The target is the Mor transcription activator domain-containing protein from Syntrophorhabdus: MVSNSEILSRLTGDFKVVAELVGVEAALEISRTFGGLTLSIPKLSFIHREERDEEIRNAYDRGEPVRKLTLRYGLTVRQIYTILKEETRGDSK

The starting binder is an antibody Fv, its heavy (HC) and light (LC) chains each numbered sequentially: VH: EVQLVESGGGVVQPGRSLRLSCAASGFTFSDYRMHWVRQAPGKGPEWVAVIRGKSGKSHSADSVKGRFTISRDNSFNTLYLQMNSLGPEDTAVYYCARLRRPEGPEESGDSLDFWGQGTLVTVSS VL: QSVLTQPPSVSGAPGQRVTISCTGSSSNIGAGFFVHWYQQLPGRAPKLLIFDDDERPSGVPDRFSGSKSGTSASLAITGLQTEDEAYYYCQSRQEGTPPFVFGGGTKVTVL

Here is the predicted structure of the unmutated complex.
């Protein structure tokens, strides 16, 4: 039976770093599904920004004051109103 | 020129349903939150509901929650209010209104900058 | 029972100044929300008259002005004219439900 340590020793480059981070079993699943492909890994801050922005919009629509939103999310009044304009889908520049 | 034209009002019996429409023109409809506001005879306006421009998420007043549904069709620039289980307390002129978009960081975007002429709904027992 | 309280009527002669009060609470005007004012001529839709406490939309004469202090706001009309005879409503946001609140309206009568 091939150990996880032995499998790691067979990996090289950036994918070995990925395997060390997520574990060998998950890394092999990634390789099985996407092997030979080039993937763009999004920034984590981009992913969470859209969820945060939607939470802000929902809270505002329910009557939360902008001042409470600035404190809760660590944003300026200007940033809150930019999020509320809705023309920004959460992909704010 | 911004125009909002409501239609679909009328006289209905208690317990019945009615669907209001609001035709919008003169602006990019999908960029704006839209509201329904009603005004009973001899009273001030009462907020009914809001719907977002693109996502279509909505919120309604507790007095109409579960009975009224706000919706929109951005391809036809039309706002709707489906009103079910109508009672005498729902008798009012119903206005559609556009929520102002802020032009700068100091502006609130909390005002209703254009209103339609309204459509009368009378619930008569 | 409107959330924001306005006097039911005020009157003045042409050229005079009238004021309309709008009294809220710590959950709306007192929470720092802006106050907006609408003019409704008989048989017409409401028209935005003042927004964000004291801003005039394009086309609104400068004889209309707004102010806010504490939990209350005020609309002033100077140089009162016969075309100012209308209903005037204040509006604000509110913490919780409903998130948009209005006054009961004030009839301005020009004597």
């Amino acid at each position: 039976m091939v150990s996880n340590s032995e499998i790691l020793s067979r990996l090289t480059g950036d994918f070995k770093v990925v395997a060390e981070l997520v574990g060998v079993e998950a890394a092999l699943e990634i390789s099985r599904t996407f092997g030979g492909l080039t993937l763009s890994i999004p920034k984590l801050s981009f992913i969470h920004r859209e969820e945060r922005d939607e939470e802000i919009r929902n809270a505002y629509d329910r009557g939360e004051p902008v001042r409470k939103l600035t404190l809760r999310y660590g944003l300026t009044v200007r940033q809150i109103y930019t999020i509320l304009k809705e023309e920004t889908r959460g992909d704010s520049k | 020129e911004v125009q909002l034209v409501e239609s679909g009002g009328g006289v209905v019996q208690p317990g019945r349903s009615l669907r209001l429409s609001c035709a919008a023109s003169g602006f990019t409809f999908s960029d704006y939150r839209m509201h329904w506001v009603r005004q009973a005879p001899g009273k001030g306006p009462e907020w009914v509901a809001v719907i977002r421009g693109k996502s279509g998420k909505s919120h309604s007043a507790d007095s109409v929650k579960g009975r009224f549904t706000i919706s929109r069709d951005n391809s036809f620039n039309t706002l709707y209010l489906q009103m079910n289980s109508l009672g005498p307390e729902d008798t009012a002129v119903y206005y559609c209104a556009r929520l102002r978009r802020p032009e700068g960081p100091e502006e609130s975007g909390d005002s209703l900058d254009f209103w339609g002429q309204g459509t009368l709904v009378t619930v008569s027992s | 029972q409107s959330v924001l309280t306005q006097p039911p009527s005020v009157s003045g002669a042409p050229g005079q100044r009238v004021t309309i009060s709008c009294t809220g609470s710590s959950s709306n005007i007192g929470a720092g929300f802006f106050v907006h004012w609408y003019q409704q001529l008989p048989g017409r839709a409401p028209k935005l008259l003042i927004f964000d406490d004291d801003e005039r939309p394009s086309g609104v004469p400068d004889r209309f002005s707004g102010s806010k202090s504490g939990t209350s706001a005020s609309l002033a009309i100077t140089g009162l004219q016969t075309e100012d005879e209308a209903y005037y409503y204040c509006q604000s946001r509110q913490e919780g439900t409903p998130p948009f609140v209005f006054g009961g309206g004030t009839k301005v009568t020009v004597l």

All structures and effects on binding are computer predictions, not measurements.

Problem: What follows from HC D110→S in CDR-H3 together with LC R93→K in CDR-L3?

Solution: The mutant is disfavored by the calculation. It gives up a negative charge and trades a guanidinium group for an amine. Neither design can be placed reliably on the target, so contacts offer no explanation. The starting design remains the incumbent.

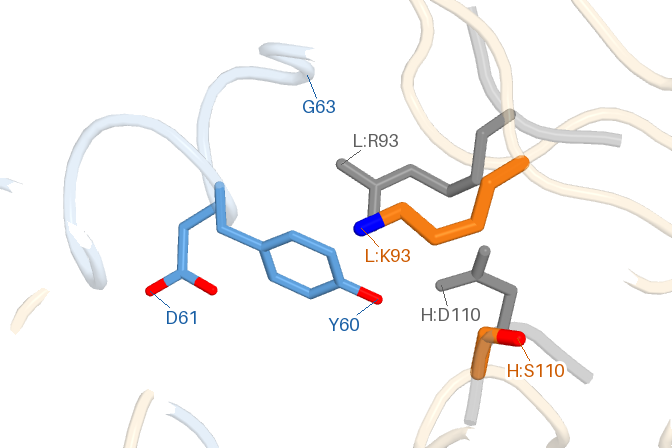
LC R93→K and HC D110→S are shown with target Y60, D61 and G63, old side chains in gray, new ones in orange and target residues in blue. The close-ups each come from a single predicted structure, whose polar contacts are dashed; the description keeps to bonds found in a majority of the models.

Problem: How does HC K54→G in CDR-H2 fare alongside HC E107→P in CDR-H3?

Solution: Predicted binding is essentially unchanged. Glycine tends to loosen a loop and proline to stiffen one, but the binder's position stays uncertain. Neither mutation is kept.

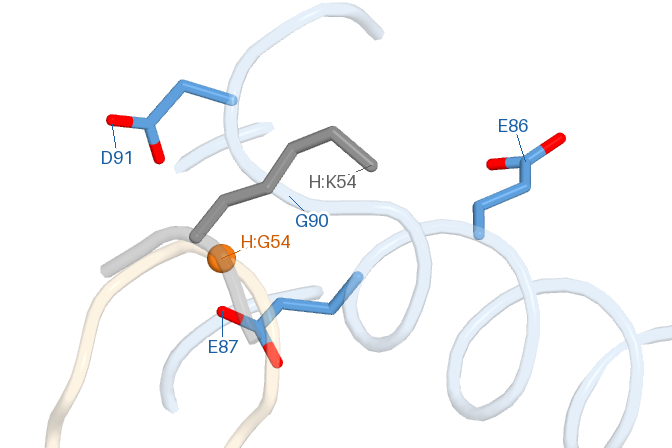
HC K54→G is shown with target E86, E87, G90 and D91.

Problem: What about HC P105→D in CDR-H3 with LC F33→W in CDR-L1?

Solution: The calculation has no real preference. An added carboxylate and a larger aromatic ring still yield no well-defined complex, and the incumbent stays.

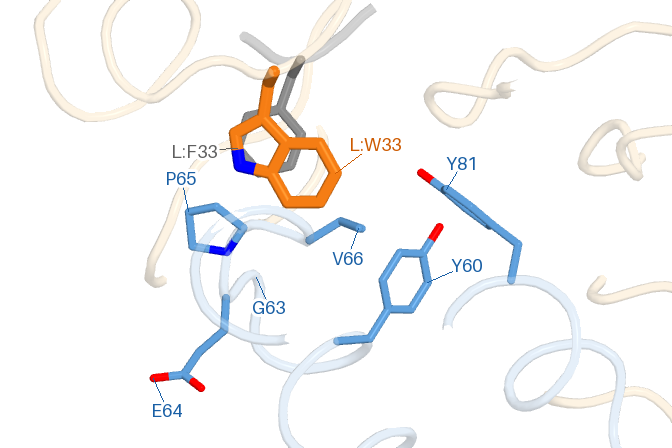
LC F33→W appears with target Y60, G63, E64 and P65.

Problem: What happens when CDR-H3 takes both HC P102→R and HC E107→P?

Solution: The pair is predicted to improve binding and becomes the incumbent. A credible complex emerges, with HC P107 resting against target Y81 and HC R102 grazing target K85. A proline ring suits the face of a tyrosine and may also steady the loop. The same proline brings no gain alongside HC K54→G, which suggests that the arginine matters, though neither mutation is tested alone.

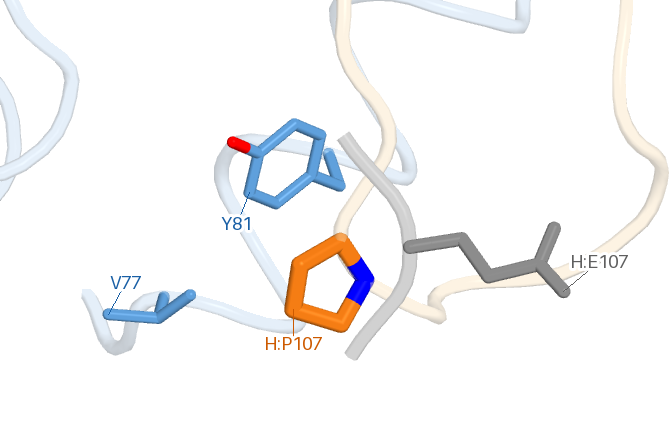
HC E107→P is drawn with target V77 and Y81.

Problem: How does the design respond to HC K54→W with HC S108→I in CDR-H3?

Solution: These mutations are predicted to impair binding and are dropped. In the incumbent, HC K54 lies against target E87 and makes a backbone hydrogen bond to it, while HC S108 brushes target Y81 and K85. With both polar side chains replaced by bulkier hydrophobic ones, the binder has no dependable placement. Either change could be responsible.

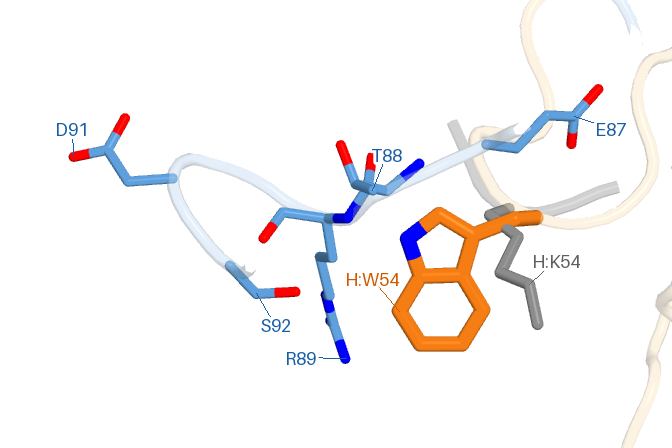
HC K54→W is shown with target E87, T88, R89 and D91.

Problem: What comes of pairing HC K54→F with HC G104→L in CDR-H3?

Solution: The calculation strongly disfavors this mutant, so the incumbent stands. The original residues both make backbone hydrogen bonds, HC K54 to target E87 and HC G104 to target K85, whereas the mutant's contacts cannot be trusted. Leucine might alter the shape of CDR-H3, but its effect cannot be separated from the phenylalanine's.

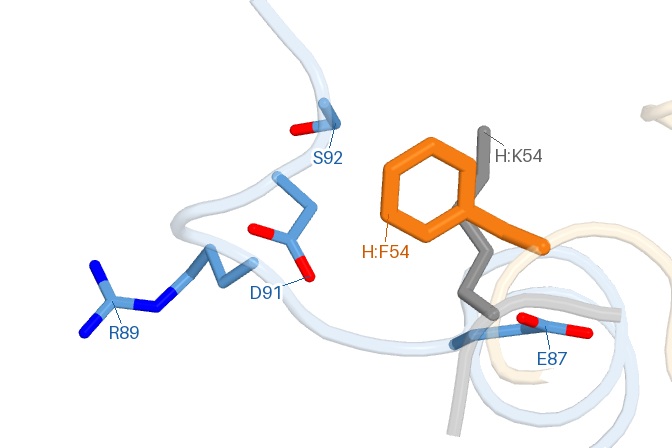
HC K54→F appears with target E87, R89, D91 and S92.

Problem: What do HC K54→L and HC H59→W, both in CDR-H2, do together?

Solution: They are favored by the calculation, and both are carried forward. HC L54 meets target D91 where the lysine meets E87, and HC W59 leans on target D61 where the histidine covers D61 and R62.

The interface also shifts elsewhere. HC R102 gains a hydrogen bond to target Y60 and contact with L84, and LC A31 reaches target P65. Meanwhile, HC R52 leaves target R57, and HC G104 and E106 lose their backbone hydrogen bonds to target K85. The gain may come from this overall reseating, and neither mutation can take sole credit.

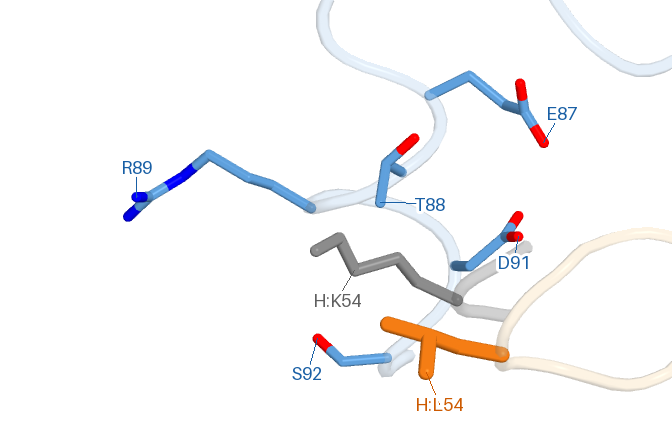
HC K54→L is drawn with target E87, T88, R89 and D91.

Problem: What is the effect of HC E103→Q in CDR-H3 combined with LC F33→W?

Solution: Binding is predicted to be severely impaired, and the incumbent is retained. Beforehand, HC E103 only skims target K85, and LC F33 sits against target P65. Afterward, no reliable complex forms. Neutralizing the glutamate may remove an attraction to the target lysine, but so marginal a contact hardly explains so large a drop.

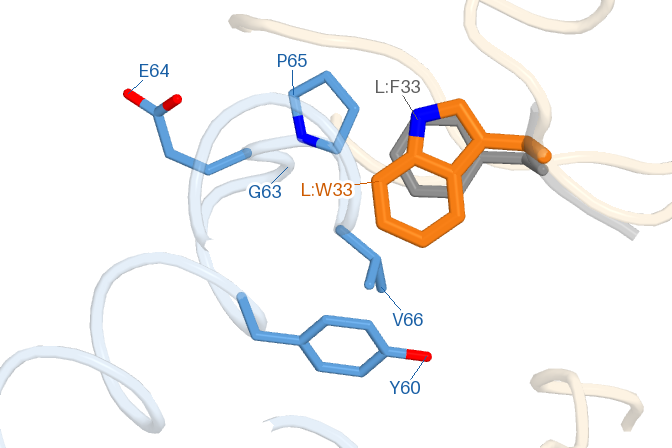
LC F33→W is shown with target Y60, G63, E64, P65 and V66.

Problem: What if LC F33→W comes with LC P99→E in CDR-L3?

Solution: This mutant is strongly favored by the calculation and becomes the incumbent. Where phenylalanine covers target P65, the broader ring of LC W33 spreads over target Y60, G63, E64 and P65. LC P99 lightly contacts target D61, R62 and G63, while its replacement has no lasting contact.

The neighboring residues engage instead. LC G96 and T97 form main-chain hydrogen bonds with the backbones of target G63 and R62, respectively, and LC P98 settles against target R62. A like-charge encounter between LC E95 and target E64 disappears, as does the packing of LC R93 against target Y60. Removing the proline plausibly lets CDR-L3 follow the target's backbone. Since the tryptophan brings no gain in its earlier pairings, it seems insufficient by itself.

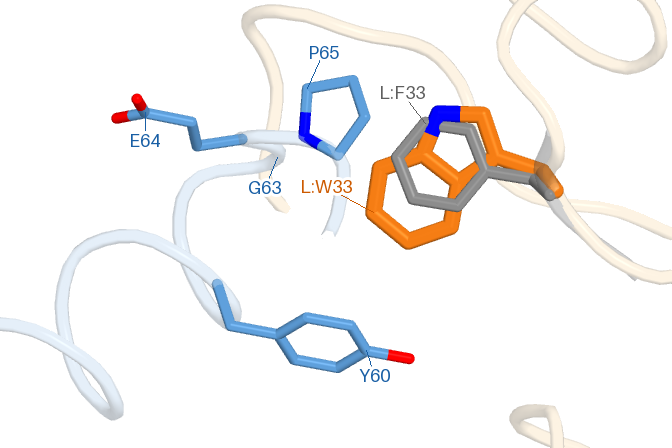
LC F33→W appears with target Y60, G63, E64 and P65.

Problem: How do the CDR-H2 mutations HC R52→K and HC L54→I compare with the incumbent?

Solution: They come out about level in the calculation and are not adopted. HC R52 forms salt bridges with target E54 and D61 and a hydrogen bond to N58, of which lysine keeps only the D61 bridge. HC position 54 moves from target R89 to D91, and HC K57 approaches the similarly charged target R62. The full arginine network appears dispensable.

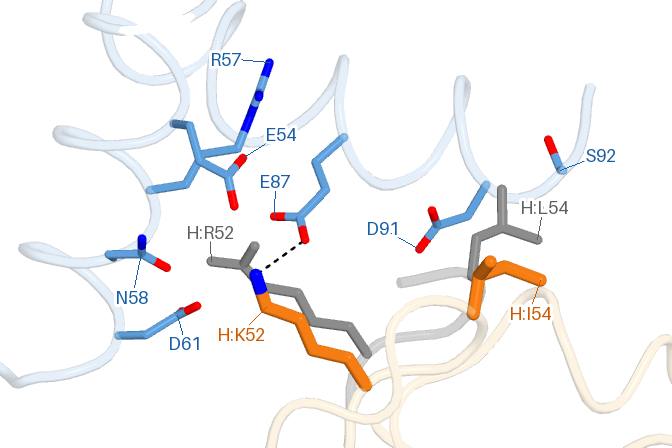
HC R52→K and HC L54→I are drawn with target E54, N58, D61 and D91.

Problem: Where does HC W59→H plus HC P105→D lead?

Solution: Predicted binding hardly moves, and the incumbent stays. Histidine only grazes target D61 and R62, which the tryptophan covers. HC D105 preserves the proline's contact with target R78 and adds a salt bridge to it, while HC R52 picks up target E87. Gains and losses may cancel, or each may be small.

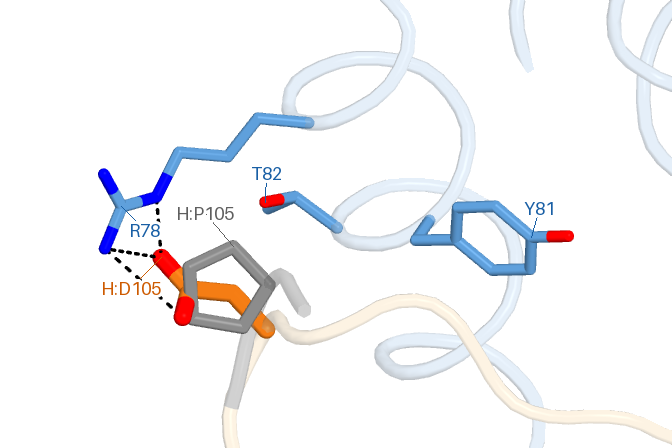
HC P105→D is shown with target R78, Y81 and T82.

Problem: What results from two glutamates, HC D110→E and LC R93→E?

Solution: The pair is heavily disfavored by the calculation and is discarded. In the incumbent, HC D110 lies against target Y60 and hydrogen-bonds to it, and LC R93 hydrogen-bonds to the backbone of target Y60 and D61. The mutant has no trustworthy placement. A carboxylate cannot replace arginine as a donor to backbone carbonyls, and the longer acid at HC 110 may also fit poorly.

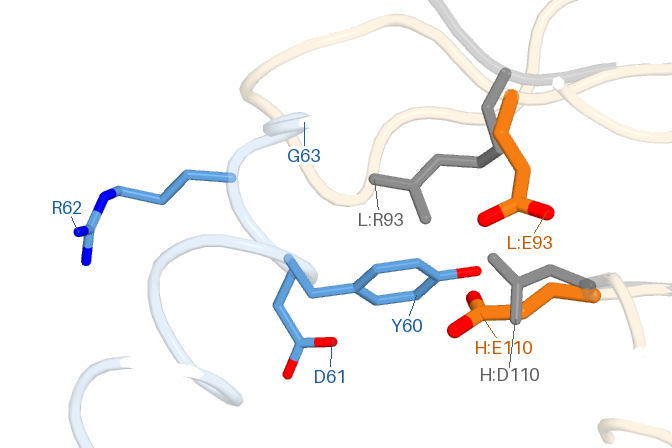
LC R93→E and HC D110→E are overlaid on the incumbent's pose, with target Y60, D61, R62 and G63.

Problem: How does HC G104→D fare with LC R93→Y?

Solution: The mutations are predicted to impair binding sharply, and neither is kept. HC G104 by now only brushes target K85, whereas LC R93 holds the target's backbone. The mutant's orientation is unresolved. Tyrosine lacks the charge and multiple donors of arginine, which makes it a likely cause, though the aspartate may contribute.

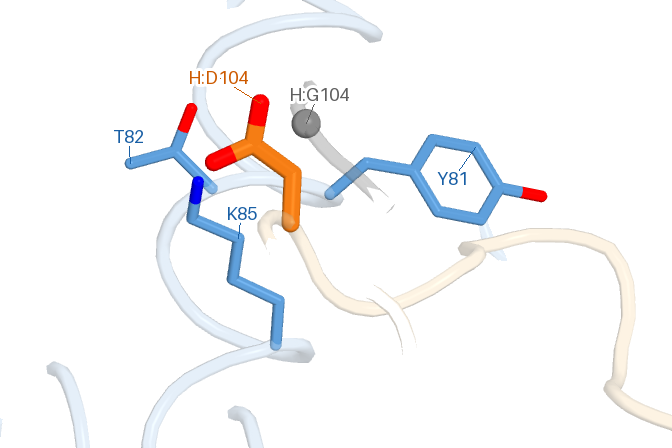
HC G104→D is overlaid on the incumbent's pose, with target Y81, T82 and K85.

Problem: What happens with HC R33→S in CDR-H1 and HC G104→K?

Solution: The calculation rates this mutant much like the incumbent, which remains. Serine forfeits the arginine's salt bridge to target D61, and HC K104 skims target K85 as the glycine does. HC E106 loses its bridge to target R78, while HC R52 gains a hydrogen bond to the backbone of target R57 and HC P105 reaches target T82, perhaps in compensation. Glycine is evidently not required at HC 104 here.

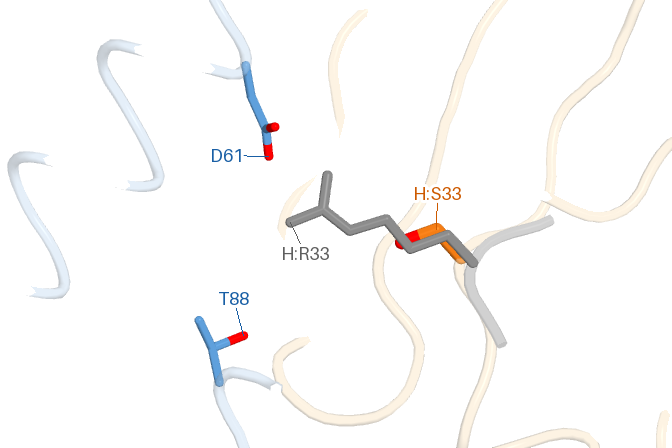
HC R33→S appears with target D61 and T88.

Problem: What does HC R52→K do alongside LC T97→I in CDR-L3?

Solution: No appreciable change in binding is predicted, so the incumbent holds. The arginine's salt bridges and hydrogen bond give way to faint contacts with target E54, D61 and E86. LC I97 keeps the hydrogen bond to target R62, as suits an interaction between backbones, although LC P98 loses its contact with that residue.

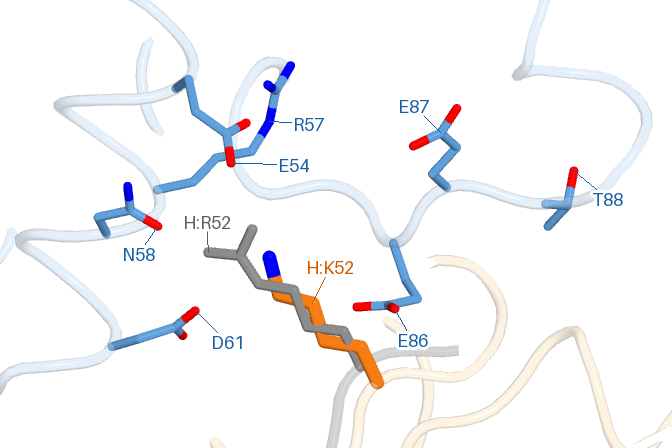
HC R52→K is drawn with target E54, N58, D61 and E86.

Problem: What about two smaller side chains, HC L54→G and HC W59→H?

Solution: The pair is roughly neutral in the calculation and is not carried forward. Glycine exchanges the leucine's packing against target R89 for a glancing contact with D91, and histidine scarcely reaches target D61 and R62. Although HC L54 and W59 enter together in a favored mutant, their bulk seems to matter little in the present interface.

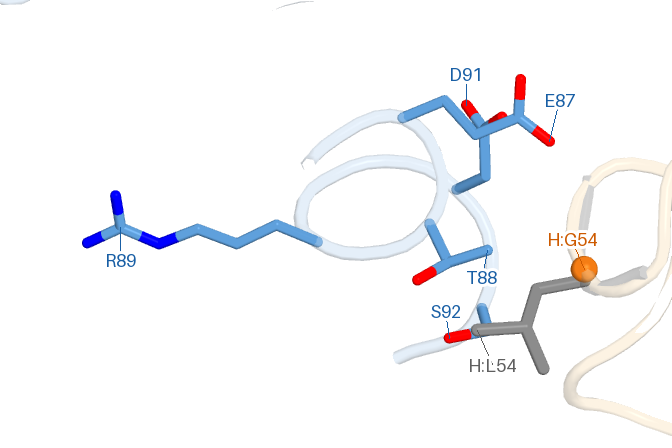
HC L54→G is shown with target E87, T88, R89 and D91.

Problem: How does HC L54→Y combine with LC G32→V in CDR-L1?

Solution: Predicted binding stays about the same, and the incumbent is unchanged. Tyrosine lies against target R89 as leucine does, while valine loses the glycine's slight contact with target R67. An aromatic ring can therefore fit at HC 54, so size alone is a doubtful explanation for the earlier results with tryptophan and phenylalanine there.

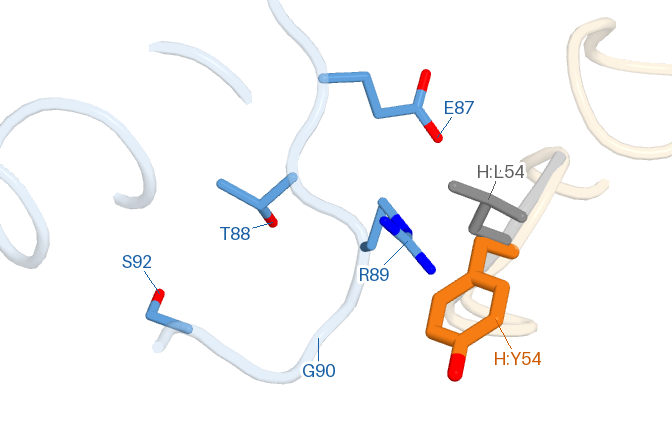
HC L54→Y appears with target E87, T88, R89 and G90.

Problem: What follows from HC E106→S in CDR-H3 with LC R93→I?

Solution: The mutant is strongly disfavored by the calculation and is set aside. It has no well-defined position on the target. Serine cannot reproduce the salt bridge from HC E106 to target R78, nor can an isoleucine side chain hydrogen-bond to the backbone of target Y60 and D61. Because an earlier mutant loses that bridge at no net cost, the missing LC arginine is the likelier cause.

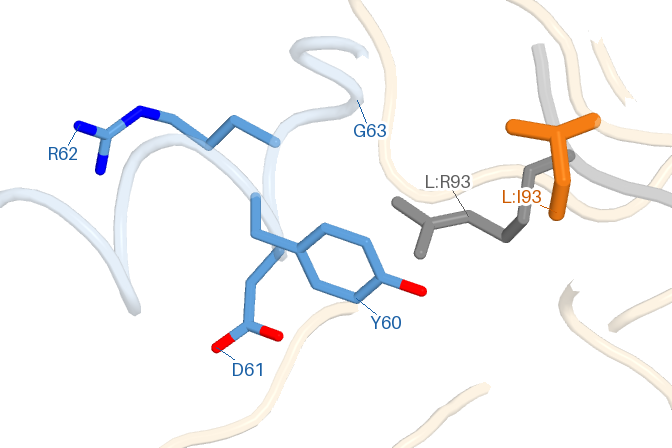
LC R93→I is drawn with target Y60, D61, R62 and G63.

The best design overall carries HC K54→L, H59→W, P102→R and E107→P with LC F33→W and P99→E. It has a confidently modelled interface and is predicted to bind far better than the start: VH: EVQLVESGGGVVQPGRSLRLSCAASGFTFSDYRMHWVRQAPGKGPEWVAVIRGLSGKSWSADSVKGRFTISRDNSFNTLYLQMNSLGPEDTAVYYCARLRRREGPEPSGDSLDFWGQGTLVTVSS VL: QSVLTQPPSVSGAPGQRVTISCTGSSSNIGAGWFVHWYQQLPGRAPKLLIFDDDERPSGVPDRFSGSKSGTSASLAITGLQTEDEAYYYCQSRQEGTPEFVFGGGTKVTVL

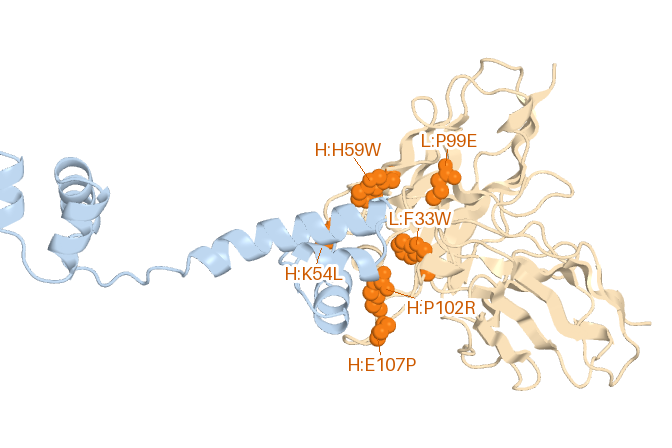
The whole final complex shows the target in pale blue and the binder in pale orange, with side chains that differ from the start as orange spheres.

The predictions favor a binder that surrounds target Y60 through P65. That means a broad aromatic ring at LC 33, arginine at LC 93 to engage the target's backbone, and hydrogen bonds to target Y60 from HC R102 and D110. They also favor a CDR-L3 whose main chain pairs with target R62 and G63, as seen when LC E99 accompanies LC W33. On the target helix bearing Y81, L84 and K85, packing comes from proline at HC 107 and the long arginine at HC 102.

Complementary charges surround this core: HC R33 and R52 face target D61, HC E106 faces target R78, and LC E95 faces target K68. The HC bridges appear individually expendable, and HC 54 and 59 accept smaller side chains once the interface is established. Above all, the predictions argue against replacing LC R93, since every mutant that does so is disfavored, though always with a second mutation. On thinner evidence, they also favor leaving HC E103, S108 and D110 as they are.